A nanobody against a PD(D/E)XK endonuclease domain-containing protein from Chloroflexota

The surface covered by this nanobody is assembled from helices, strands and loops, and mixes aromatic and aliphatic side chains with polar and charged ones. It belongs to a PD(D/E)XK endonuclease domain-containing protein from Chloroflexota. Nothing here rests on a binding experiment, since every structure and every effect is predicted.

Target sequence: MTINKTNAMQNGQGSPSILLLSKQKNSKKQGDIGLAIAIAWFEMNGYPTLIPLTDSQDYDLGIDLGHKIARVQVRTTYHKKESGVYKVNLAVSGGNRSGIGKIKYFDPQKVDYLFVVTETLEKYFIPSILIEARRVVTLSDKYAEYKVE

Starting nanobody: QVQLVESGGSLVQPGGSLRLSCAASGRTPFVRAKGWFRQAPGKEREFVAAINLNTGSTNYADSAKGRFTLSRDNTKNTVYLQMNSLKPDDTAVYYCAAGLPPDNARSPSQYEYWGQGTQVTVSS

In silico complex, binder last:
Amino acid sequence: MTINKTNAMQNGQGSPSILLLSKQKNSKKQGDIGLAIAIAWFEMNGYPTLIPLTDSQDYDLGIDLGHKIARVQVRTTYHKKESGVYKVNLAVSGGNRSGIGKIKYFDPQKVDYLFVVTETLEKYFIPSILIEARRVVTLSDKYAEYKVE
Amino acid sequence: QVQLVESGGSLVQPGGSLRLSCAASGRTPFVRAKGWFRQAPGKEREFVAAINLNTGSTNYADSAKGRFTLSRDNTKNTVYLQMNSLKPDDTAVYYCAAGLPPDNARSPSQYEYWGQGTQVTVSS
Repeated sequence: MTINKTNAMQNGQGSPSILLLSKQKNSKKQGDIGLAIAIAWFEMNGYPTLIPLTDSQDYDLGIDLGHKIARVQVRTTYHKKESGVYKVNLAVSGGNRSGIGKIKYFDPQKVDYLFVVTETLEKYFIPSILIEARRVVTLSDKYAEYKVE
Repeated sequence: QVQLVESGGSLVQPGGSLRLSCAASGRTPFVRAKGWFRQAPGKEREFVAAINLNTGSTNYADSAKGRFTLSRDNTKNTVYLQMNSLKPDDTAVYYCAAGLPPDNARSPSQYEYWGQGTQVTVSS
């Protein structure tokens, strides 16, 4: 009897998230997984989540603070620099999401937080006002204190 | 369930000092702002001091400036309010508040977590 190595991956090994994100060929599916992780994280930390009914907004998720709904953009990344630091694509292009075929850049005035999930399931919860980039942000040591568990 | 618990309130003479502390009971919530409010009998809850943990920015009510100091111990997830030169007007129930950074640090409605309060009485 040969134990199938694929079964070990499918049977929930100790780091299934690395396998899920790095093995996902469909970028939409990767985004769905990131959103699910963000929802779970916010709910576990006592922040009720809201999802917009349409997809034309600059944010993917709302969190209900009572006095306002904070707007959260959720991103996933598997683009790791040689230094081991992740790059996060903030710009959205193509499709019918928020515009007709044009590039939409990150706007810290329309989003209160960026929530990033890496391929290794590291999570960052970053106030948008601290993000100076509009197209790509590098998860350098500048953002280390916004890494969350 | 997250609950904030204040301690350190007591009776003290004018000119005295007290240190209030605020800690989470059970699981520590993820918060990036912490503050102190107080409420005297027959008055509205009023702002005392707050800190934005993302920026390090502090905000003190005029009545607290120069007398009260807000500090924290990250290893214990605890916020302290050191109150010096206490006056009878400082008599109140003091409440700890926490949450994500509010737009208006002085607004009680913009904090998500609250304690039950600790009584501070300043009288001769």

Residues are numbered sequentially along each chain, not by an antibody scheme. Each mutant is made from, and compared with, the current lead, which is at first the starting design. In that design, binder Phe30 in CDR1 and Leu100 in CDR3 lie against a largely aromatic patch, while binder Glu112 meets target Leu65.

(1) Arg27His replaces a CDR1 arginine that only grazes target Met44. Predicted affinity after the swap stands about level with that of the current lead, which is retained. His27 brushes target Glu145 and the binder shifts: its Pro29 gains target Trp41 and Val148, while its Phe30 and Leu100 lose contacts with target Tyr47. Gains and losses may roughly cancel.

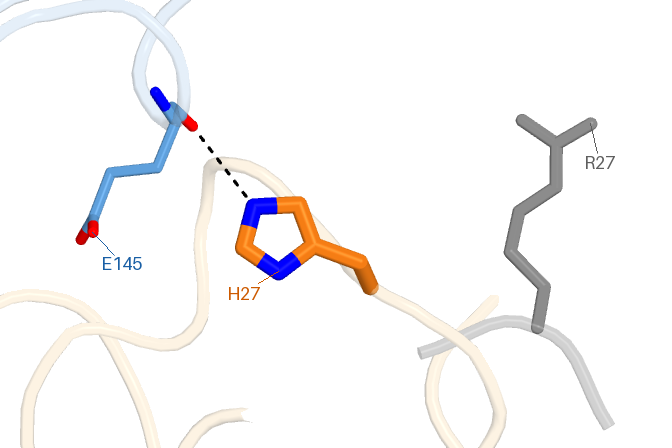
Arg27His near target Glu145, with the old binder laid onto the new pose, the old side chain in gray, the new in orange and the target residue in blue. Here and below, any dashes link polar atoms that lie close in one sampled model; the text goes by what most predictions agree on, which may be fewer bonds.

(2) Leu100Trp enlarges a CDR3 residue that rests on target Tyr47, Tyr113 and Phe125. By prediction, the swap probably leaves the binder holding the target far less tightly, and it is dropped. The mutant cannot be placed reliably on the target. An indole may be too bulky for the space that leucine occupies.

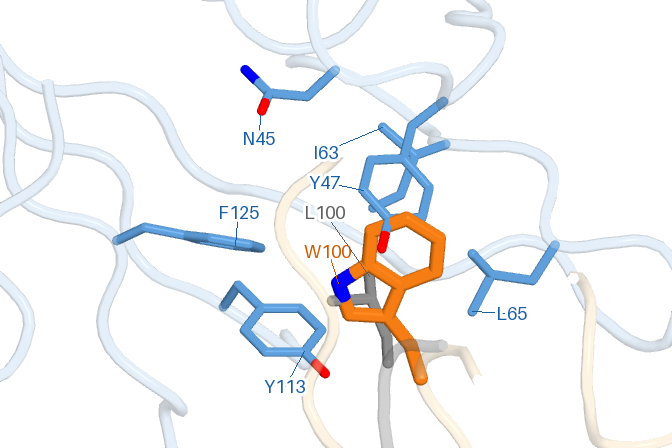
Leu100Trp laid onto the earlier pose, among target Tyr47, Leu65, Tyr113 and Phe125.

(3) Gln110Ser shortens a CDR3 residue with no lasting target contact. The swap greatly weakens predicted binding and is not kept. No dependable binding mode emerges, a result that the contacts do not explain.

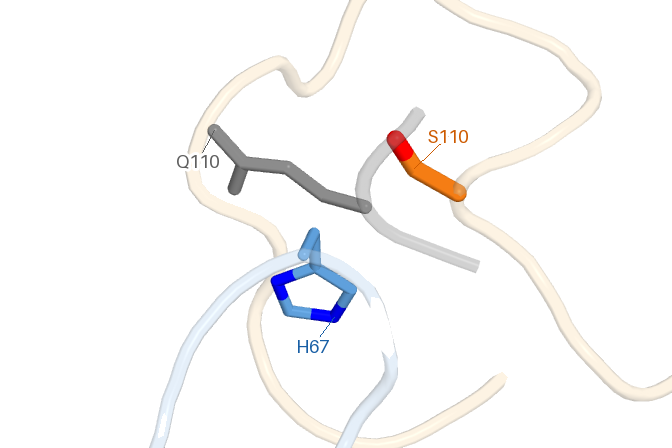
Gln110Ser, shown with target His67.

(4) Leu100Pro/Asp103Ile changes both the leucine lying on target Tyr47, Tyr113 and Phe125 and a CDR3 aspartate without a regular partner. In this binder, the pair sharply reduces computed binding, so the current lead stays. The mutant's position on the target is uncertain. Proline could distort the loop, but its effect cannot be separated from that of Ile103.

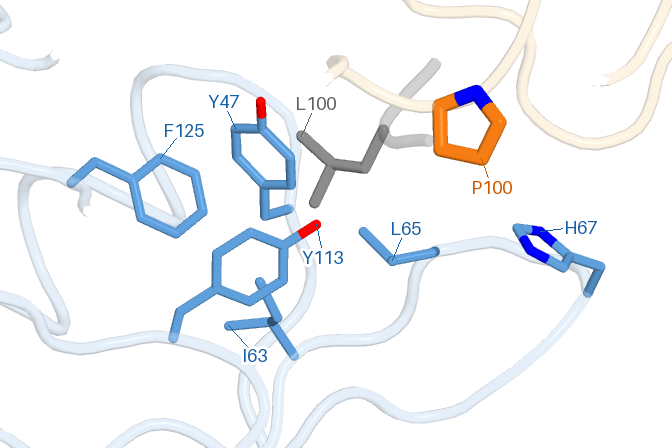
Leu100Pro, with target Tyr47, Leu65, Tyr113 and Phe125.

(5) Arg32Phe replaces a CDR1 arginine that has no settled contact with the target. Predicted affinity now stands far above that of the current lead, and this mutant takes its place. Phe32 lies against target Tyr146. Elsewhere, binder Asn54 gains a hydrogen bond to the backbone of target Lys147, and binder Pro101 meets target Tyr113 and Phe125. A neutral ring likely suits this aromatic surface better than a flexible, charged chain.

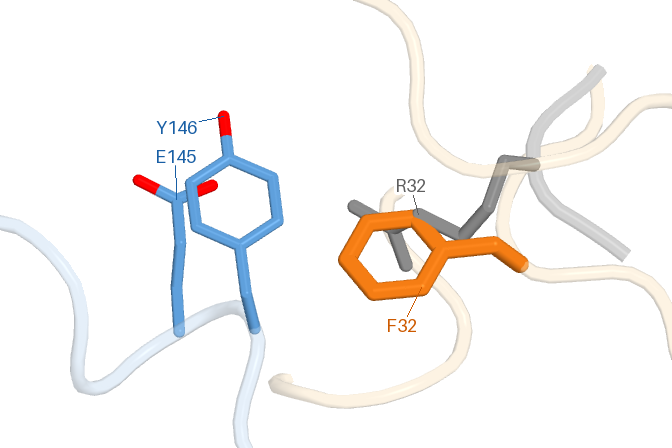
Arg32Phe beside target Glu145 and Tyr146.

(6) Asn54Lys alters the CDR2 residue that hydrogen-bonds to the backbone of target Lys147. The swap probably leaves the modelled complex much less tightly bound, and it is set aside. Lys54 keeps that bond and adds contact with target Glu145, so the contacts offer no clear reason for the loss.

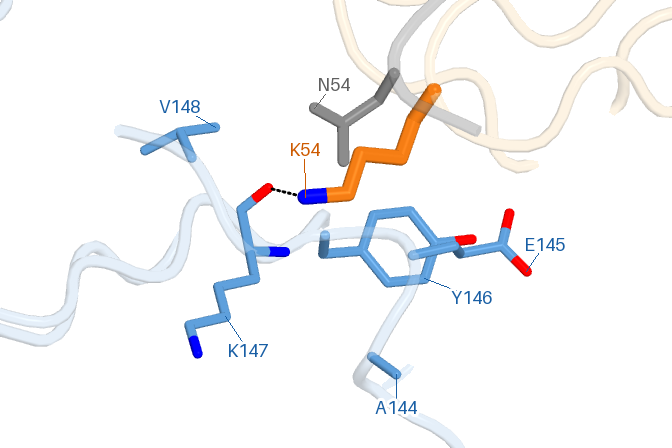
Asn54Lys beside the target stretch from Ala144 to Val148.

(7) Phe30Val/Tyr113Leu removes two binder rings. Phe30 rests on target Trp41 and Asn45, its backbone hydrogen-bonded to target Asn45 and Tyr47, while the binder's own Tyr113 skims target Tyr47 and Leu65. The pair is predicted to weaken binding severely and is discarded. Val30 preserves the backbone bonds but misses target Trp41, and Leu113 has no stable partner. Binder Phe32 exchanges target Tyr146 for Trp41 and Phe125, perhaps filling space vacated at position 30, although either swap could cause the decline.

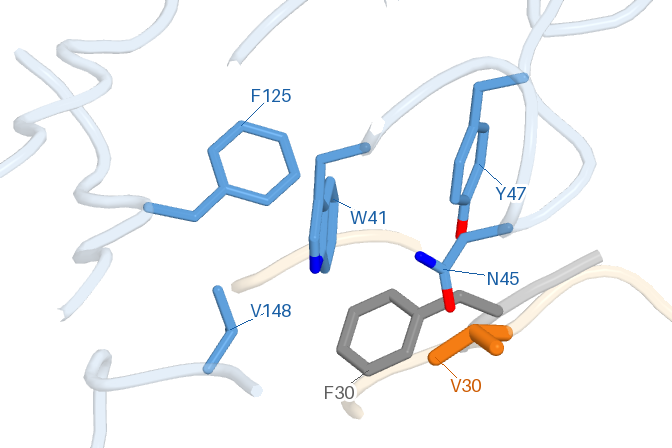
Phe30Val, with target Trp41, Asn45, Tyr47 and Phe125.

(8) Phe30Tyr/Asn54Arg adds a hydroxyl to the ring lying on target Trp41 and Asn45, and replaces the asparagine bonded to target Lys147. In this binder, the combination greatly reduces expected binding, leaving the current lead unchanged. Both new residues keep the old contacts and Tyr30 also reaches target Val148, though binder Thr55 loses target Glu145. Burying a hydroxyl or accommodating arginine might be costly, but the contacts do not settle the matter.

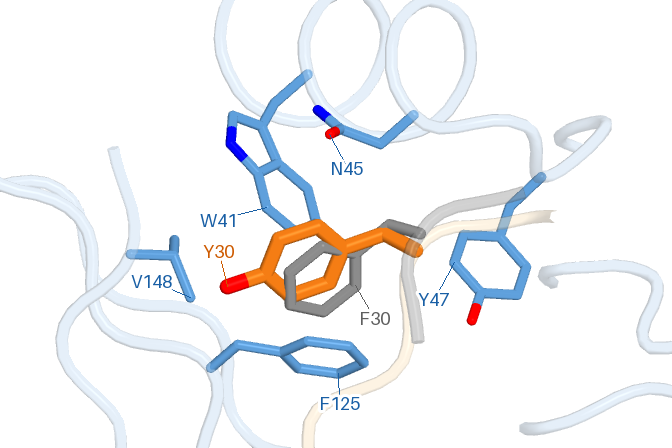
Phe30Tyr, with target Trp41, Asn45, Phe125 and Val148.

(9) Phe30Ile/Leu100Ile changes the ring against target Trp41 and Asn45 together with the leucine against target Tyr47, Leu65, Tyr113 and Phe125. Computed affinity after these swaps stands far below that of the current lead, and neither is kept. No trustworthy arrangement of the complex is found. Isoleucine branches close to the backbone and may fit poorly at either site or both.

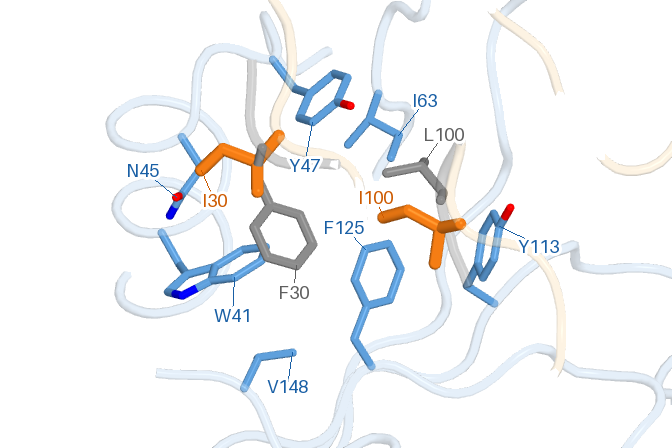
Phe30Ile/Leu100Ile laid onto the earlier pose, with target Trp41, Tyr47, Tyr113 and Phe125.

(10) Phe30Leu changes only the residue lying on target Trp41 and Asn45. As modelled, it probably leaves the binder attached far less tightly, so phenylalanine remains. The mutant has no well-defined placement, which suggests that hydrophobicity alone cannot substitute for a broad, flat ring.

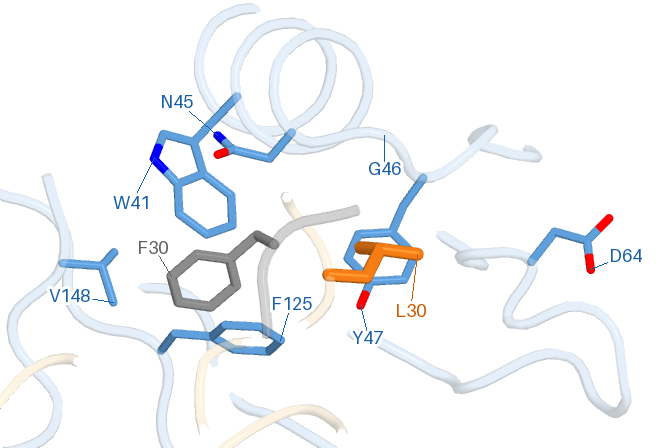
Phe30Leu laid onto the earlier pose, with target Trp41, Asn45, Tyr47 and Phe125.

(11) Arg106Pro/Glu112Asp alters two CDR3 residues, an arginine with no consistent target contact and a glutamate lying against target Leu65 and His67. The pair improves predicted binding and joins Phe32 in the current lead. Asp112 keeps both contacts and adds a hydrogen bond to target His67, while Pro106 remains unengaged. Binder Phe32 gains target Phe125 and Pro127, and the backbone of binder Leu100 bonds to target Tyr113, although binder Pro101 loses its aromatic neighbours. The shorter acid may be better placed and proline may stiffen the loop, but neither is tested alone.

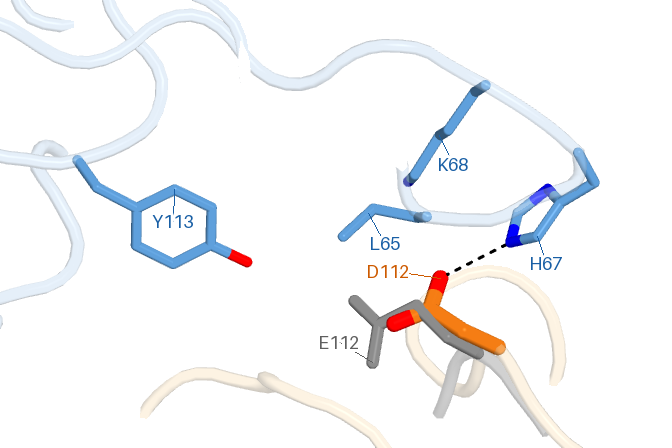
Glu112Asp, with target Leu65, His67, Lys68 and Tyr113.

(12) Asn54Ser/Leu100Ile replaces an asparagine now bonded to the backbone of target Glu145 and the leucine resting on target Tyr113 and Phe125. In this binder, the swaps reduce modelled binding by a wide margin and are rejected. Ile100 retains leucine's contacts, whereas Ser54 loses the hydrogen bond and merely brushes target Glu145. Serine may be too short, though a poorer fit of isoleucine is also possible.

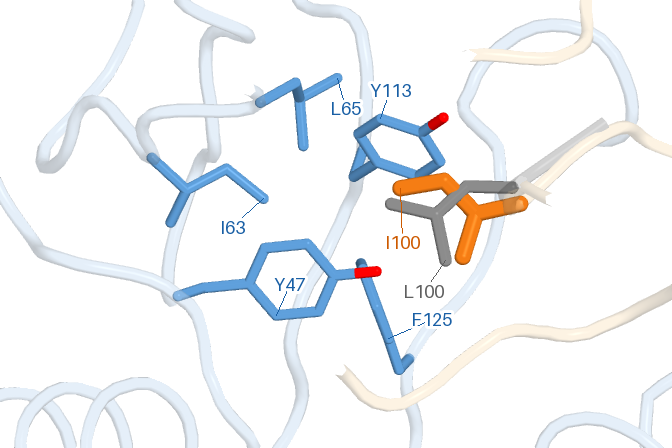
Leu100Ile, with target Tyr47, Leu65, Tyr113 and Phe125.

(13) Pro29Gly/Ser109Thr changes a CDR1 proline set against target Gly46 and Tyr47 and a CDR3 serine in glancing contact with target Lys68. Expected affinity afterwards stands far below that of the current lead, which is retained. Gly29 only skims target Asn45 and Tyr47, and Thr109 finds no lasting partner. The binder shifts, and its Phe30 loses target Trp41, Phe125 and Val148. Glycine may loosen the loop that presents this ring, but threonine could also contribute.

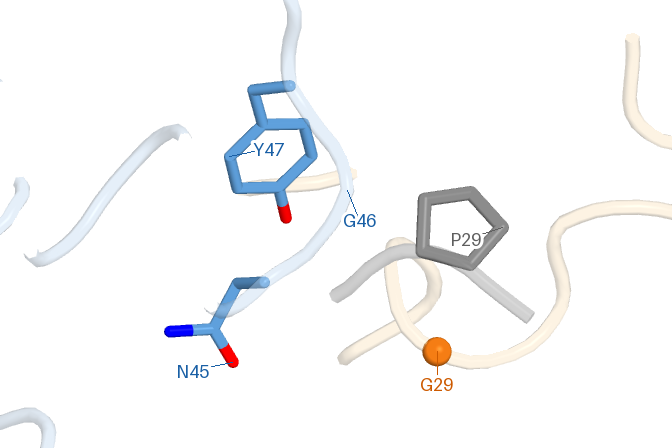
Pro29Gly beside target Asn45, Gly46 and Tyr47.

(14) Phe30Ile, now made alone, replaces a ring that contacts target Trp41, Asn45, Phe125 and Val148. The prediction is that it probably leaves the binder much more loosely bound, and it is not adopted. Ile30 keeps the backbone hydrogen bonds but rests only on target Asn45. Binder Phe32 gains target Trp41 at the expense of Pro127 and Tyr146. As with valine, the smaller side chain appears to leave a gap that its neighbour cannot fill without cost.

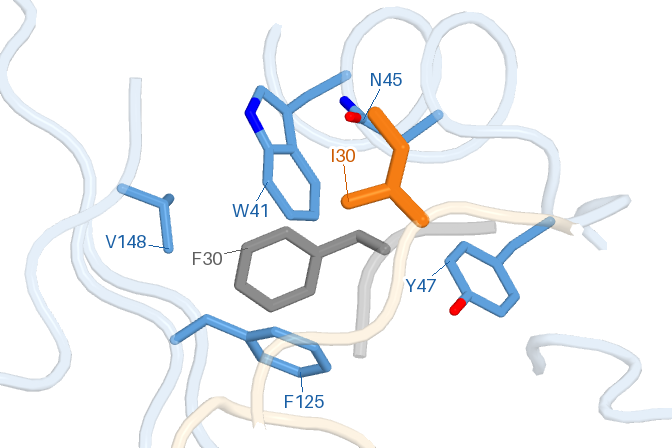
Phe30Ile, with target Trp41, Asn45, Phe125 and Val148.

(15) Asn52Arg/Asn54Lys replaces two CDR2 asparagines that hydrogen-bond to target Glu145, the second to its backbone. The pair improves computed binding, and the mutant becomes the current lead. Arg52 forms a salt bridge with target Glu145 and a hydrogen bond to target Tyr146. Lys54 lies along the same glutamate and bonds to the backbone of target Ala144 and Lys147. Binder Asp103 gives up its contacts, including a like-charge approach to that glutamate, and binder Pro102 takes over its backbone bond to target Tyr146. Better charge pairing is a plausible cause. Since Asn54Lys alone fares badly in an earlier lead, its effect seems to depend on Arg52 or on the intervening CDR3 swaps.

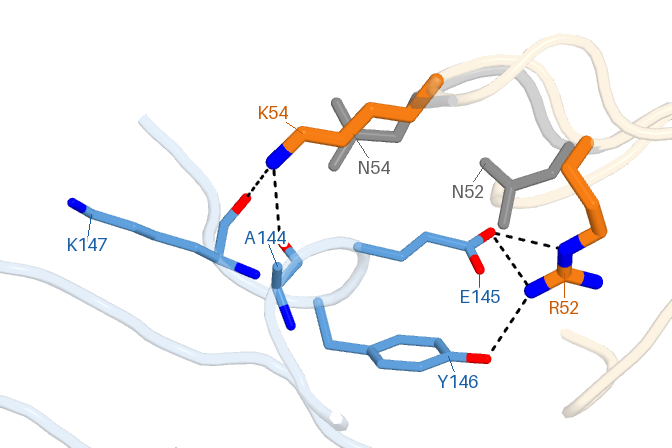
Asn52Arg/Asn54Lys beside target Ala144, Glu145, Tyr146 and Lys147.

(16) Pro102Ile changes a CDR3 proline nestled against target Pro127, Ile129 and Leu130. In this binder, the swap reduces predicted binding and is not carried forward. Ile102 keeps target Ile129 and Leu130 and the backbone bond to target Tyr146, but loses target Pro127. Proline's compact ring probably matches this surface better and may help to hold the loop's shape.

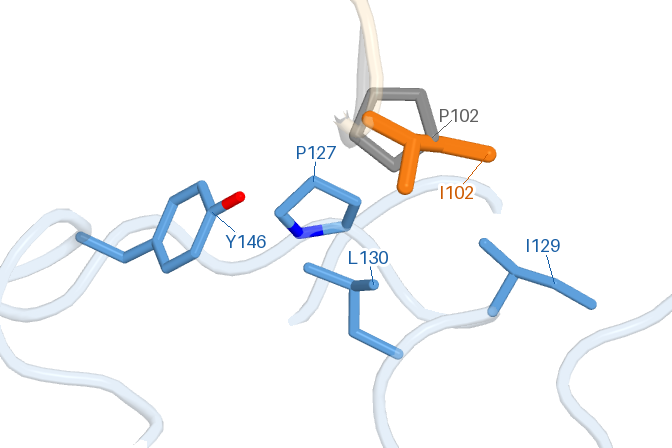
Pro102Ile, with target Pro127, Ile129, Leu130 and Tyr146.

The best design overall is mutant 15, which carries Arg32Phe/Asn52Arg/Asn54Lys/Arg106Pro/Glu112Asp. Its interface is modelled with confidence, and its predicted binding is far better than that of the starting nanobody.

Final sequence: QVQLVESGGSLVQPGGSLRLSCAASGRTPFVFAKGWFRQAPGKEREFVAAIRLKTGSTNYADSAKGRFTLSRDNTKNTVYLQMNSLKPDDTAVYYCAAGLPPDNAPSPSQYDYWGQGTQVTVSS

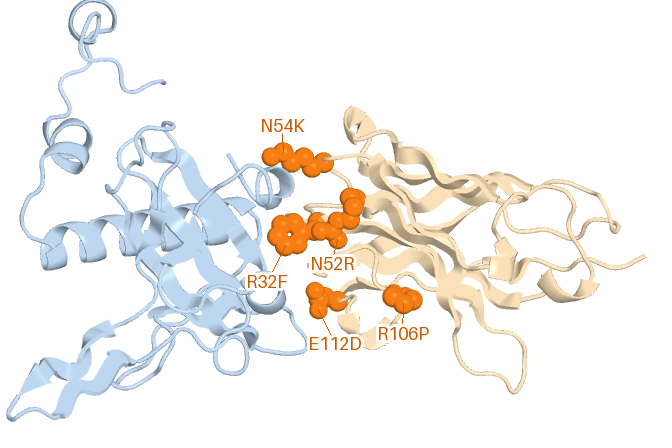
The whole final complex, with the target in pale blue, the binder in pale orange and the side chains that differ from the start as orange spheres.

The predictions favor a binder that covers this target's aromatic patch with closely fitting hydrophobic side chains. Phenylalanine is preferred at binder position 30, against target Trp41, Asn45, Phe125 and Val148, and at position 32, against target Phe125, Pro127 and Tyr146, where it is the only lone swap to bring a gain. Leucine suits position 100, against target Tyr47, Tyr113 and Phe125, and proline suits position 102, against target Pro127, Ile129 and Leu130. Around this core, the predictions favor binder Arg52 and Lys54 together near target Glu145, and binder Asp112 at target His67 accompanied by binder Pro106, each supported only as a pair.

The same predictions argue against aliphatic residues at binder position 30, tryptophan at 100, isoleucine at 102, serine at 110, and lysine at 54 without the accompanying swaps. Glycine at 29, tyrosine at 30, serine or arginine at 54, and proline or isoleucine at 100 also look unfavorable, although that evidence comes only from double mutants.